A tyrosine on one helix of the target, ribosomal protein L7Ae from Clostridium, was the landmark of this site, with both chains of an antibody Fv gathered around its ring. Beside it ran a loop, with a second helix beyond. The complexes described here were computer models, and every binding outcome was predicted from them rather than measured.

Target sequence: MNNKFYNFLNITRKSGNVLIGYNKCEDAIKHGKMKLVMMTEDLSQNSKDKFTKYCYDRDITIIRDMDKEELNAYLCSKEIKIIGITDENMSNKLLDLWRTTNN

Starting Fv: VH: EVQLLESGGGLVQPGGSLRLSCAASGFTIYNYTMSWVRQAPGKGLEWVSAILFGGDSTYYADSVKGRFTISRDNSKNTLYLQMNSLRDEDTAVYYCAKDVQVIGSHSLRDWGQGTLVTVSS VL: DIQMTQSPSSLSASVGDRVTITCQASQDIGKFVNWYQQRPGKAPKLLIFEASFLRTGVPSRFSGSGSGTDFTFTISSLQPEDIATYYCQQSKSYPLTFGQGTKLEIK

This is the structural model for those sequences.
Amino acid sequence: MNNKFYNFLNITRKSGNVLIGYNKCEDAIKHGKMKLVMMTEDLSQNSKDKFTKYCYDRDITIIRDMDKEELNAYLCSKEIKIIGITDENMSNKLLDLWRTTNN
Amino acid sequence: EVQLLESGGGLVQPGGSLRLSCAASGFTIYNYTMSWVRQAPGKGLEWVSAILFGGDSTYYADSVKGRFTISRDNSKNTLYLQMNSLRDEDTAVYYCAKDVQVIGSHSLRDWGQGTLVTVSS
Amino acid sequence: DIQMTQSPSSLSASVGDRVTITCQASQDIGKFVNWYQQRPGKAPKLLIFEASFLRTGVPSRFSGSGSGTDFTFTISSLQPEDIATYYCQQSKSYPLTFGQGTKLEIK
Repeated sequence: MNNKFYNFLNITRKSGNVLIGYNKCEDAIKHGKMKLVMMTEDLSQNSKDKFTKYCYDRDITIIRDMDKEELNAYLCSKEIKIIGITDENMSNKLLDLWRTTNN
Repeated sequence: EVQLLESGGGLVQPGGSLRLSCAASGFTIYNYTMSWVRQAPGKGLEWVSAILFGGDSTYYADSVKGRFTISRDNSKNTLYLQMNSLRDEDTAVYYCAKDVQVIGSHSLRDWGQGTLVTVSS
Repeated sequence: DIQMTQSPSSLSASVGDRVTITCQASQDIGKFVNWYQQRPGKAPKLLIFEASFLRTGVPSRFSGSGSGTDFTFTISSLQPEDIATYYCQQSKSYPLTFGQGTKLEIK
């Protein structure tokens, strides 16, 4: 479906620029290192609201409705609900690929 | 700190043209959805146009379709609104606004001070 | 297009009063409504996004609620500096649309 996006996400992960999970993402946001947050549709509403507020306040881009099955298939996991991208150039590329697929 | 500075407003006759500029600082304009919003004297807010982050996709209010063109120059970090075939009802203060990047939501977080366009004979 | 109907169009209240402004969308927009404050001669300022998220730096006397088609904006204890016109805006889809505004005055 969104092969170019997920292929580049894997490149970003292999380069060490993907943070996985609630605590790592929250920490990176609070220390000003986060560039892009992506969460699955099934993340709890309390967590979605918390990260939405964090990202809004800090002008960090957030995608809140990632398909759980696709994301976890590409990351070889079953339990990932939130990831973050700390590299500006890679986050911009991911956003560009996201836009062109979802427009 | 995000700053938006509109310019290019003025007095123009009906049928005339004007180009508004919005100089942006504190962020890279290409990475954000940008909008123009106008307000006629003593009236409410009316969204006019948007250009989406990361590309050239554009949207327009029906009242301005075919007459106005939104664009940006990424090398100058500047948003534009080309206004053609101006009418009396286009008289308004025009605001430049930066959208938040909460994907799927269109919240106008940062606004410029506005520039006045007056269309009269 | 989504129409936003805002009530009342004007309101006069005393300092300390609870003020309530409502907005109704012409179709279900989930919680995708924003609230803006515009002081005379100034650009609008976003106070609340997605119905209930209070922007950091906005006083806690401001709040928002609702989902679907009916939305409420509340000032719990009106202050003199709250004199402004308030607008709701649906944030779900283009064209973005605003309510007609509520002019708030101190009695």

Binder residues carry HC (heavy chain) or LC (light chain), and all others belong to the target. Numbering is sequential along each chain, with no antibody scheme applied.

## Round 1: HC V100->A

HC V100->A in CDR-H3 was predicted to bind more tightly and became the incumbent. Alanine rested against target Y56 just as valine had, while HC R109 gained packing against target D59. The smaller side chain may have let its neighbors settle closer.

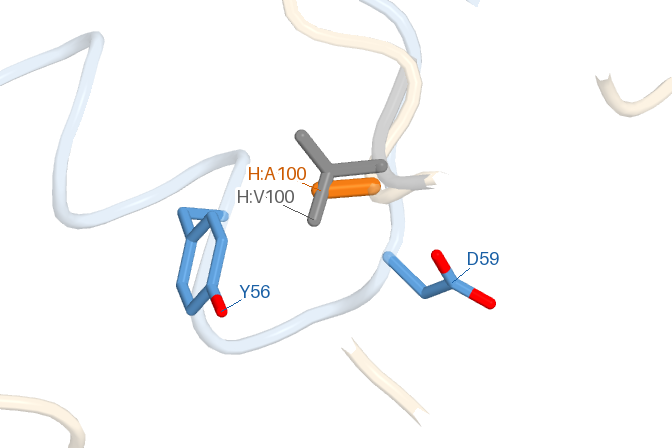
HC V100->A near target Y56 and D59, with the old side chain gray, the new one orange and target residues blue. Only one of the repeated predictions is pictured each time, with dashes for its possible hydrogen bonds; the text follows the consensus of the predictions, so the two can differ.

## Round 2: HC Y30->R

By the model, HC Y30->R in CDR-H1 made binding more likely, and it was kept. The tyrosine had only grazed target D96 on the second helix. Arginine, long and positively charged, formed a salt bridge with that carboxylate, which probably explains the gain.

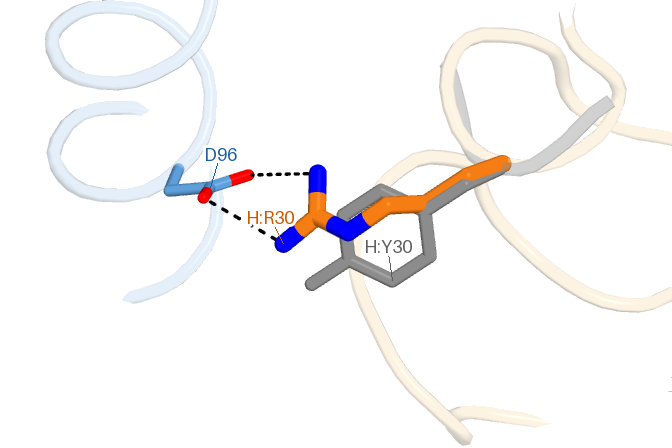
HC Y30->R beside target D96.

## Round 3: HC G54->K

The CDR-H2 mutation HC G54->K was expected to hurt and was dropped. Glycine had made faint contact with target D96 and R99, whereas lysine lay against L95 and D96 without forming a salt bridge. Across the interface, LC F53 lost its packing with target K53. Fitting a long side chain here may have shifted the whole Fv.

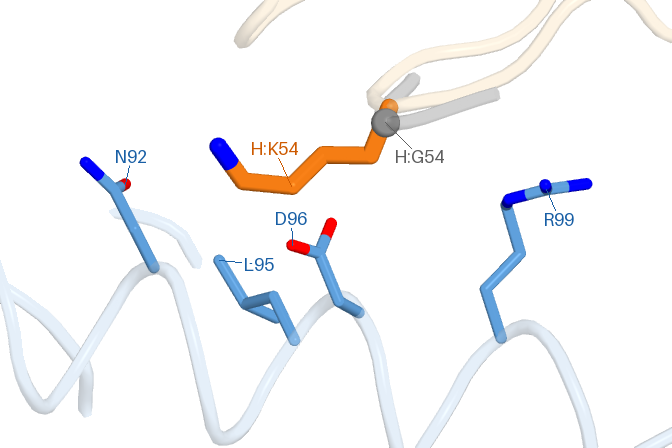
HC G54->K with target N92, L95, D96 and R99.

## Round 4: HC F53->W

With HC F53->W, also in CDR-H2, the design was predicted to bind more weakly, so the incumbent stayed. Phenylalanine had leaned on target L95 and R99, with a backbone hydrogen bond to R99. Tryptophan kept the packing and reached W98 but lost that bond, perhaps because the larger ring displaced the backbone. A new backbone hydrogen bond from LC T56 to target D57 did not compensate.

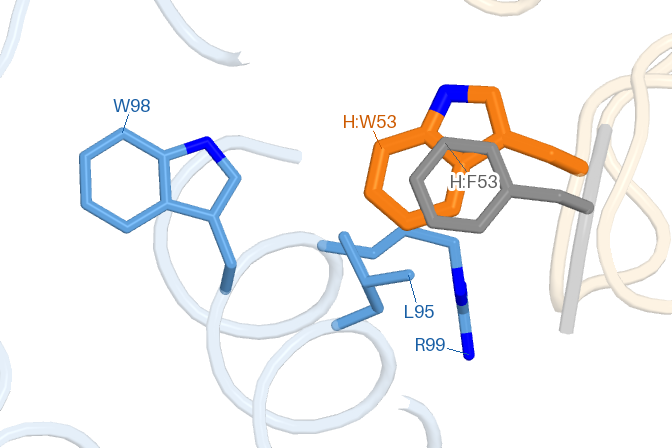
HC F53->W among target L95, W98 and R99.

## Round 5: HC N31->R and HC V102->A

Pairing HC N31->R in CDR-H1 with HC V102->A in CDR-H3 left predicted binding about the same, and the pair was not kept. Where asparagine had brushed target E88 and N92, arginine hydrogen-bonded to S91, N92 and the K35 backbone. Alanine, however, gave up most of valine's contact with target I62 and R64. At target Y56, HC S107 gained packing and LC R55 lost it. A gain and a loss may have cancelled, but neither mutation was tested alone.

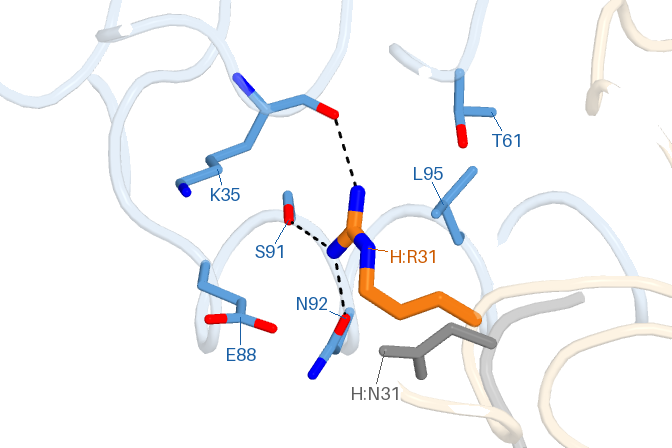
HC N31->R with nearby target residues, including K35, E88, S91 and N92.

## Round 6: LC R55->E

The model made LC R55->E in CDR-L2 less likely to bind, and it was discarded. Glutamate kept arginine's packing against target Y56 and added a hydrogen bond, but it put a negative charge near target D57. HC R109 also lost its bond to the D57 backbone and its packing with D59, while LC L46 came off Y56. Repulsion from this acidic patch was the likely cause.

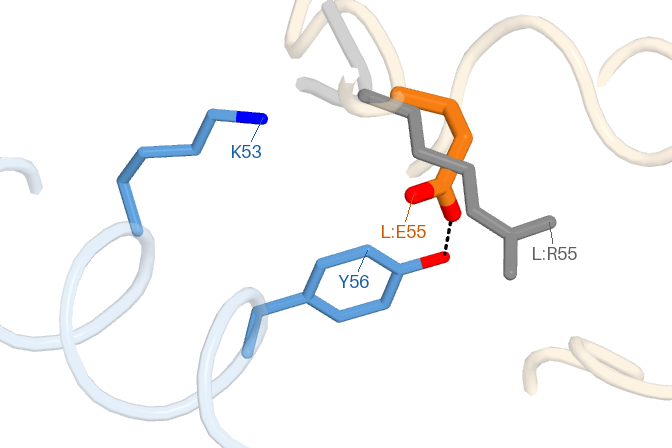
LC R55->E near target K53 and Y56.

## Round 7: HC Y32->F

HC Y32->F in CDR-H1 was expected neither to help nor to hurt, and tyrosine stayed. The ring still sat against target D59, but removing the hydroxyl ended a hydrogen bond to that residue's backbone. LC R55 also lost its packing with target Y56. Apparently neither contact counted for much.

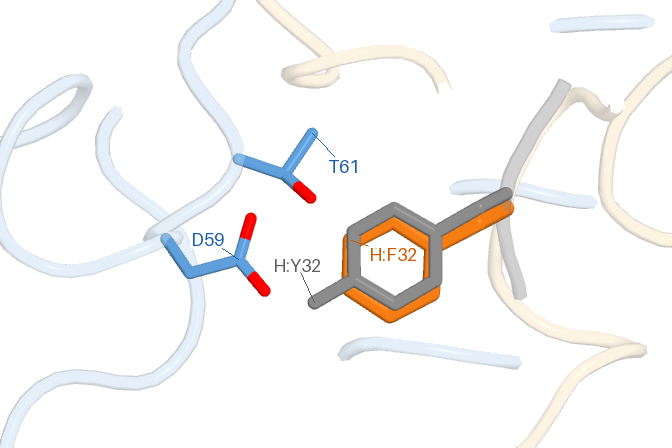
HC Y32->F beside target D59 and T61.

## Round 8: HC G55->L and LC F53->I

Together, HC G55->L in CDR-H2 and LC F53->I in CDR-L2 weakened predicted binding, and both were dropped. Leucine met target T100, where glycine had only skimmed R99. Isoleucine retained phenylalanine's contacts with target D49 and K53 but lost T52. Elsewhere, HC V102 picked up T52 and LC K31 formed a salt bridge with D49. These contacts did not clearly explain the decline or single out either mutation.

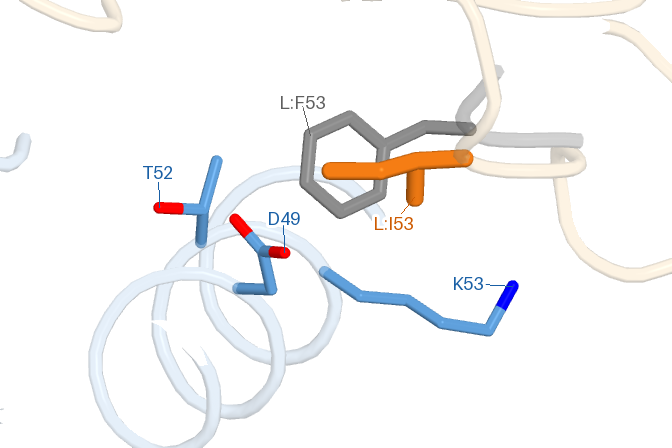
LC F53->I against target D49, T52 and K53.

## Round 9: HC N31->R and HC R109->K

The combination of HC N31->R and HC R109->K was predicted to bind more tightly and became the incumbent. In place of asparagine's slight contacts, HC R31 again bonded to target S91, N92 and the K35 backbone, and it lay along E88. In CDR-H3, lysine preserved the salt bridge to target D59 and both the packing and backbone bond with Y56, but lost the D57 backbone bond and D59 packing. HC R30 gained packing with target N92, and LC R55 left Y56.

The new hydrogen bonds plausibly paid off with HC V102 intact, although the credit could not be divided between the mutations.

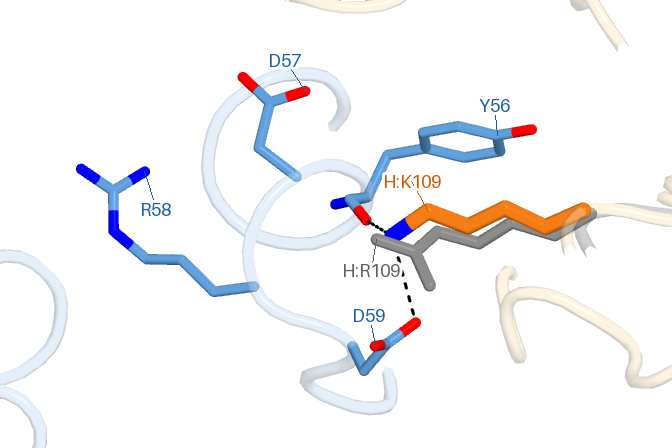
HC R109->K with target Y56, D57, R58 and D59.

## Round 10: HC R30->E

Reversing a charge with HC R30->E was expected to hurt, so arginine remained. It had held target D96 through a salt bridge and N92 through a hydrogen bond and packing, while glutamate found no stable partner. Along with round 2, this suggested that the position suits a positive charge facing D96.

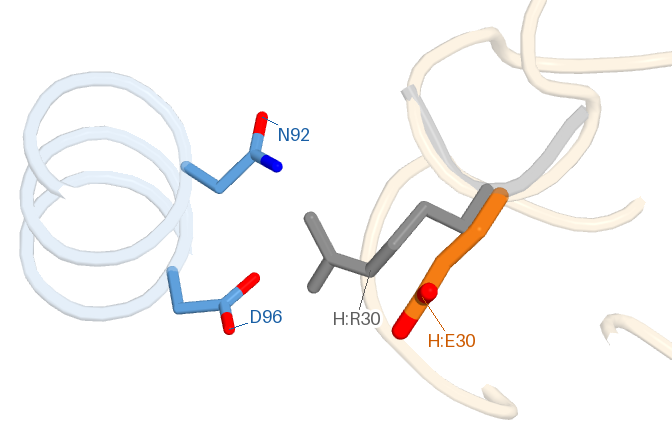
HC R30->E near target N92 and D96.

## Round 11: LC F53->R

By the model, LC F53->R was about as likely to bind as the incumbent, and it was not adopted. Phenylalanine had covered target D49, T52 and K53. Arginine kept T52 and made a salt bridge to D49, but came close to the positive R64. LC L54 lost its backbone bond to target K53, while HC S57 gained a bond to R99 and LC R55 returned to Y56. The trades seemed to balance.

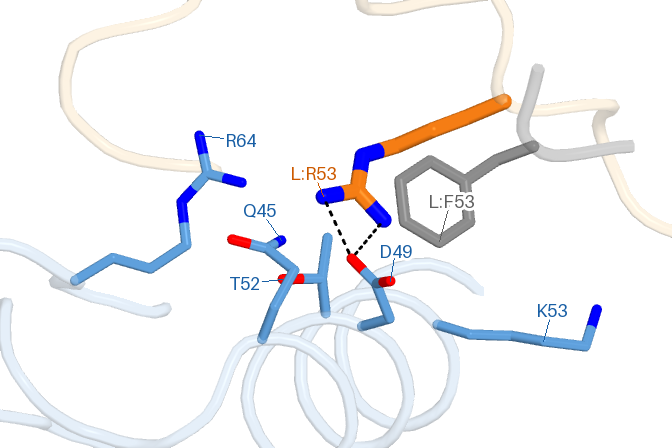
LC F53->R with target Q45, D49, T52, K53 and R64.

## Round 12: LC T56->N

Predicted binding hardly moved with LC T56->N in CDR-L2, so threonine was retained. Its hydrogen bonds to target K53 and D57 gave way to glancing contacts from asparagine. Such bonds may add little where water competes for the same groups.

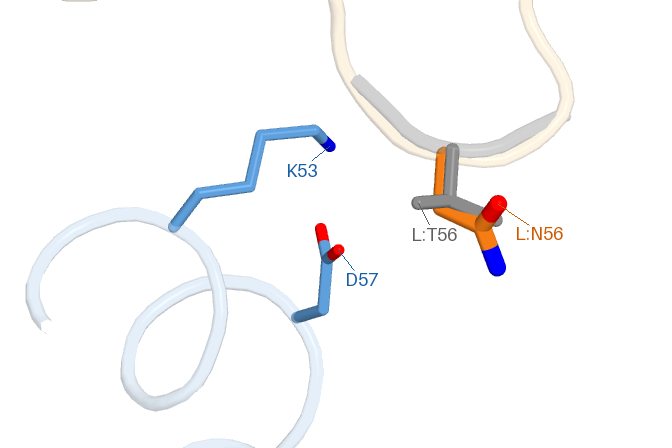
LC T56->N beside target K53 and D57.

## Round 13: HC K109->V

HC K109->V was predicted to bind far more weakly and was rejected. Valine still touched target Y56, but lost lysine's salt bridge to D59 and hydrogen bond to the Y56 backbone. HC R30, HC R31 and LC L46 also lost packing, and new Y56 contacts from HC V102, HC S105 and HC S107 did not make up the difference. Reach and positive charge, which lysine and arginine share, appeared to matter greatly here.

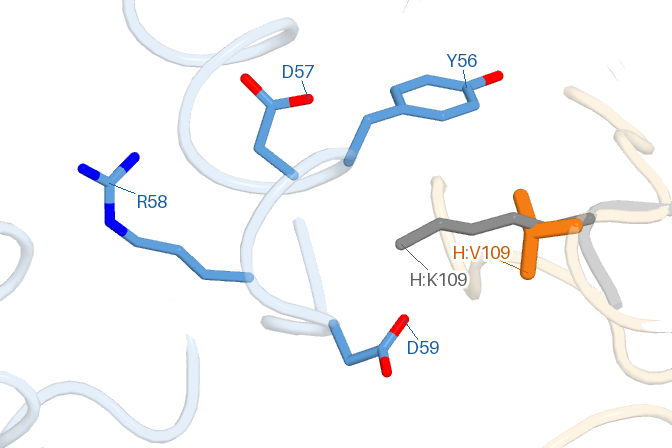
HC K109->V with target Y56, D57, R58 and D59.

## Round 14: HC L52->S

The CDR-H2 mutation HC L52->S made no real difference to predicted binding, and leucine stayed. Serine surrendered most of the contact with target R99, but HC D56 gained packing and a salt bridge there, possibly offsetting the loss.

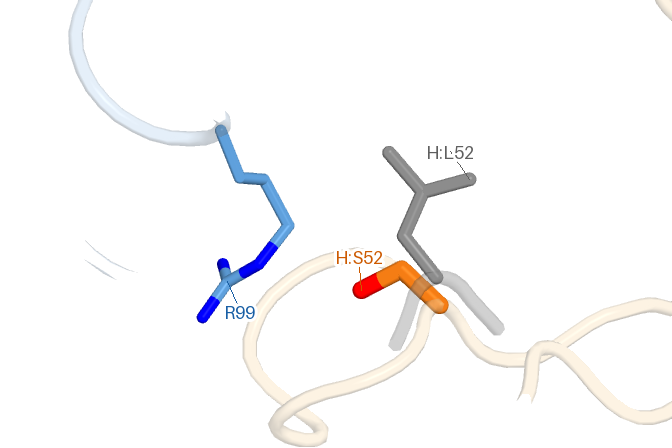
HC L52->S beside target R99.

## Round 15: HC Q101->Y

HC Q101->Y in CDR-H3 left the design less likely to bind, by the model, and was dropped. Glutamine had rested against target T61 and shared a backbone-to-backbone hydrogen bond with I62. Tyrosine lost both and lay against Y56 and I62 instead, while HC I103 lost its I62 packing. The bulky ring probably disturbed the pairing of the two backbones.

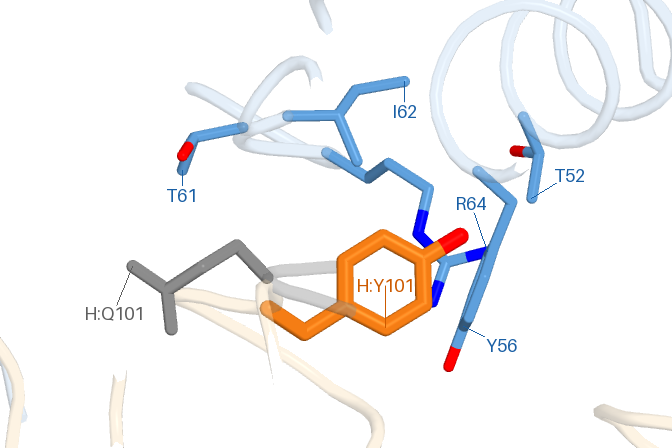
HC Q101->Y among target T52, Y56, T61, I62 and R64.

## The final design

The best design was the incumbent from round 9, carrying HC Y30->R, HC N31->R, HC V100->A and HC R109->K. It was predicted to bind far more tightly than the start, and its interface was modeled with confidence.

Final Fv: VH: EVQLLESGGGLVQPGGSLRLSCAASGFTIRRYTMSWVRQAPGKGLEWVSAILFGGDSTYYADSVKGRFTISRDNSKNTLYLQMNSLRDEDTAVYYCAKDAQVIGSHSLKDWGQGTLVTVSS VL: DIQMTQSPSSLSASVGDRVTITCQASQDIGKFVNWYQQRPGKAPKLLIFEASFLRTGVPSRFSGSGSGTDFTFTISSLQPEDIATYYCQQSKSYPLTFGQGTKLEIK

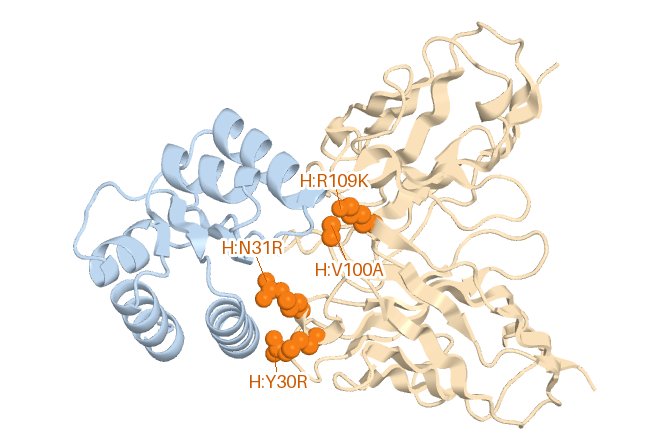
The whole final complex, with the target pale blue, the binder pale orange and side chains that differ from the start as orange spheres.

## What this target wants

The predictions favored long, positive side chains facing the target's acidic spots: lysine or arginine at HC 109 for D59, which HC K98 also engaged, and arginine at HC 30 for D96. Arginine at HC 31 added hydrogen bonds around S91 and N92, though its benefit was never isolated.

In the center, they favored a small alanine at HC 100 against target Y56, which LC L46 and LC F49 also flanked. HC Q101, HC V102 and HC I103 ran along the target loop, supplying packing and backbone bonds to I62, while HC F53 fitted against L95 and R99. There was more latitude at HC 32, HC 52 and LC 56, and LC 53 tolerated arginine.

The predictions disfavored glutamate near target D57 or D96, added bulk at HC 53, HC 54 or HC 101, and above all a short, uncharged side chain at HC 109.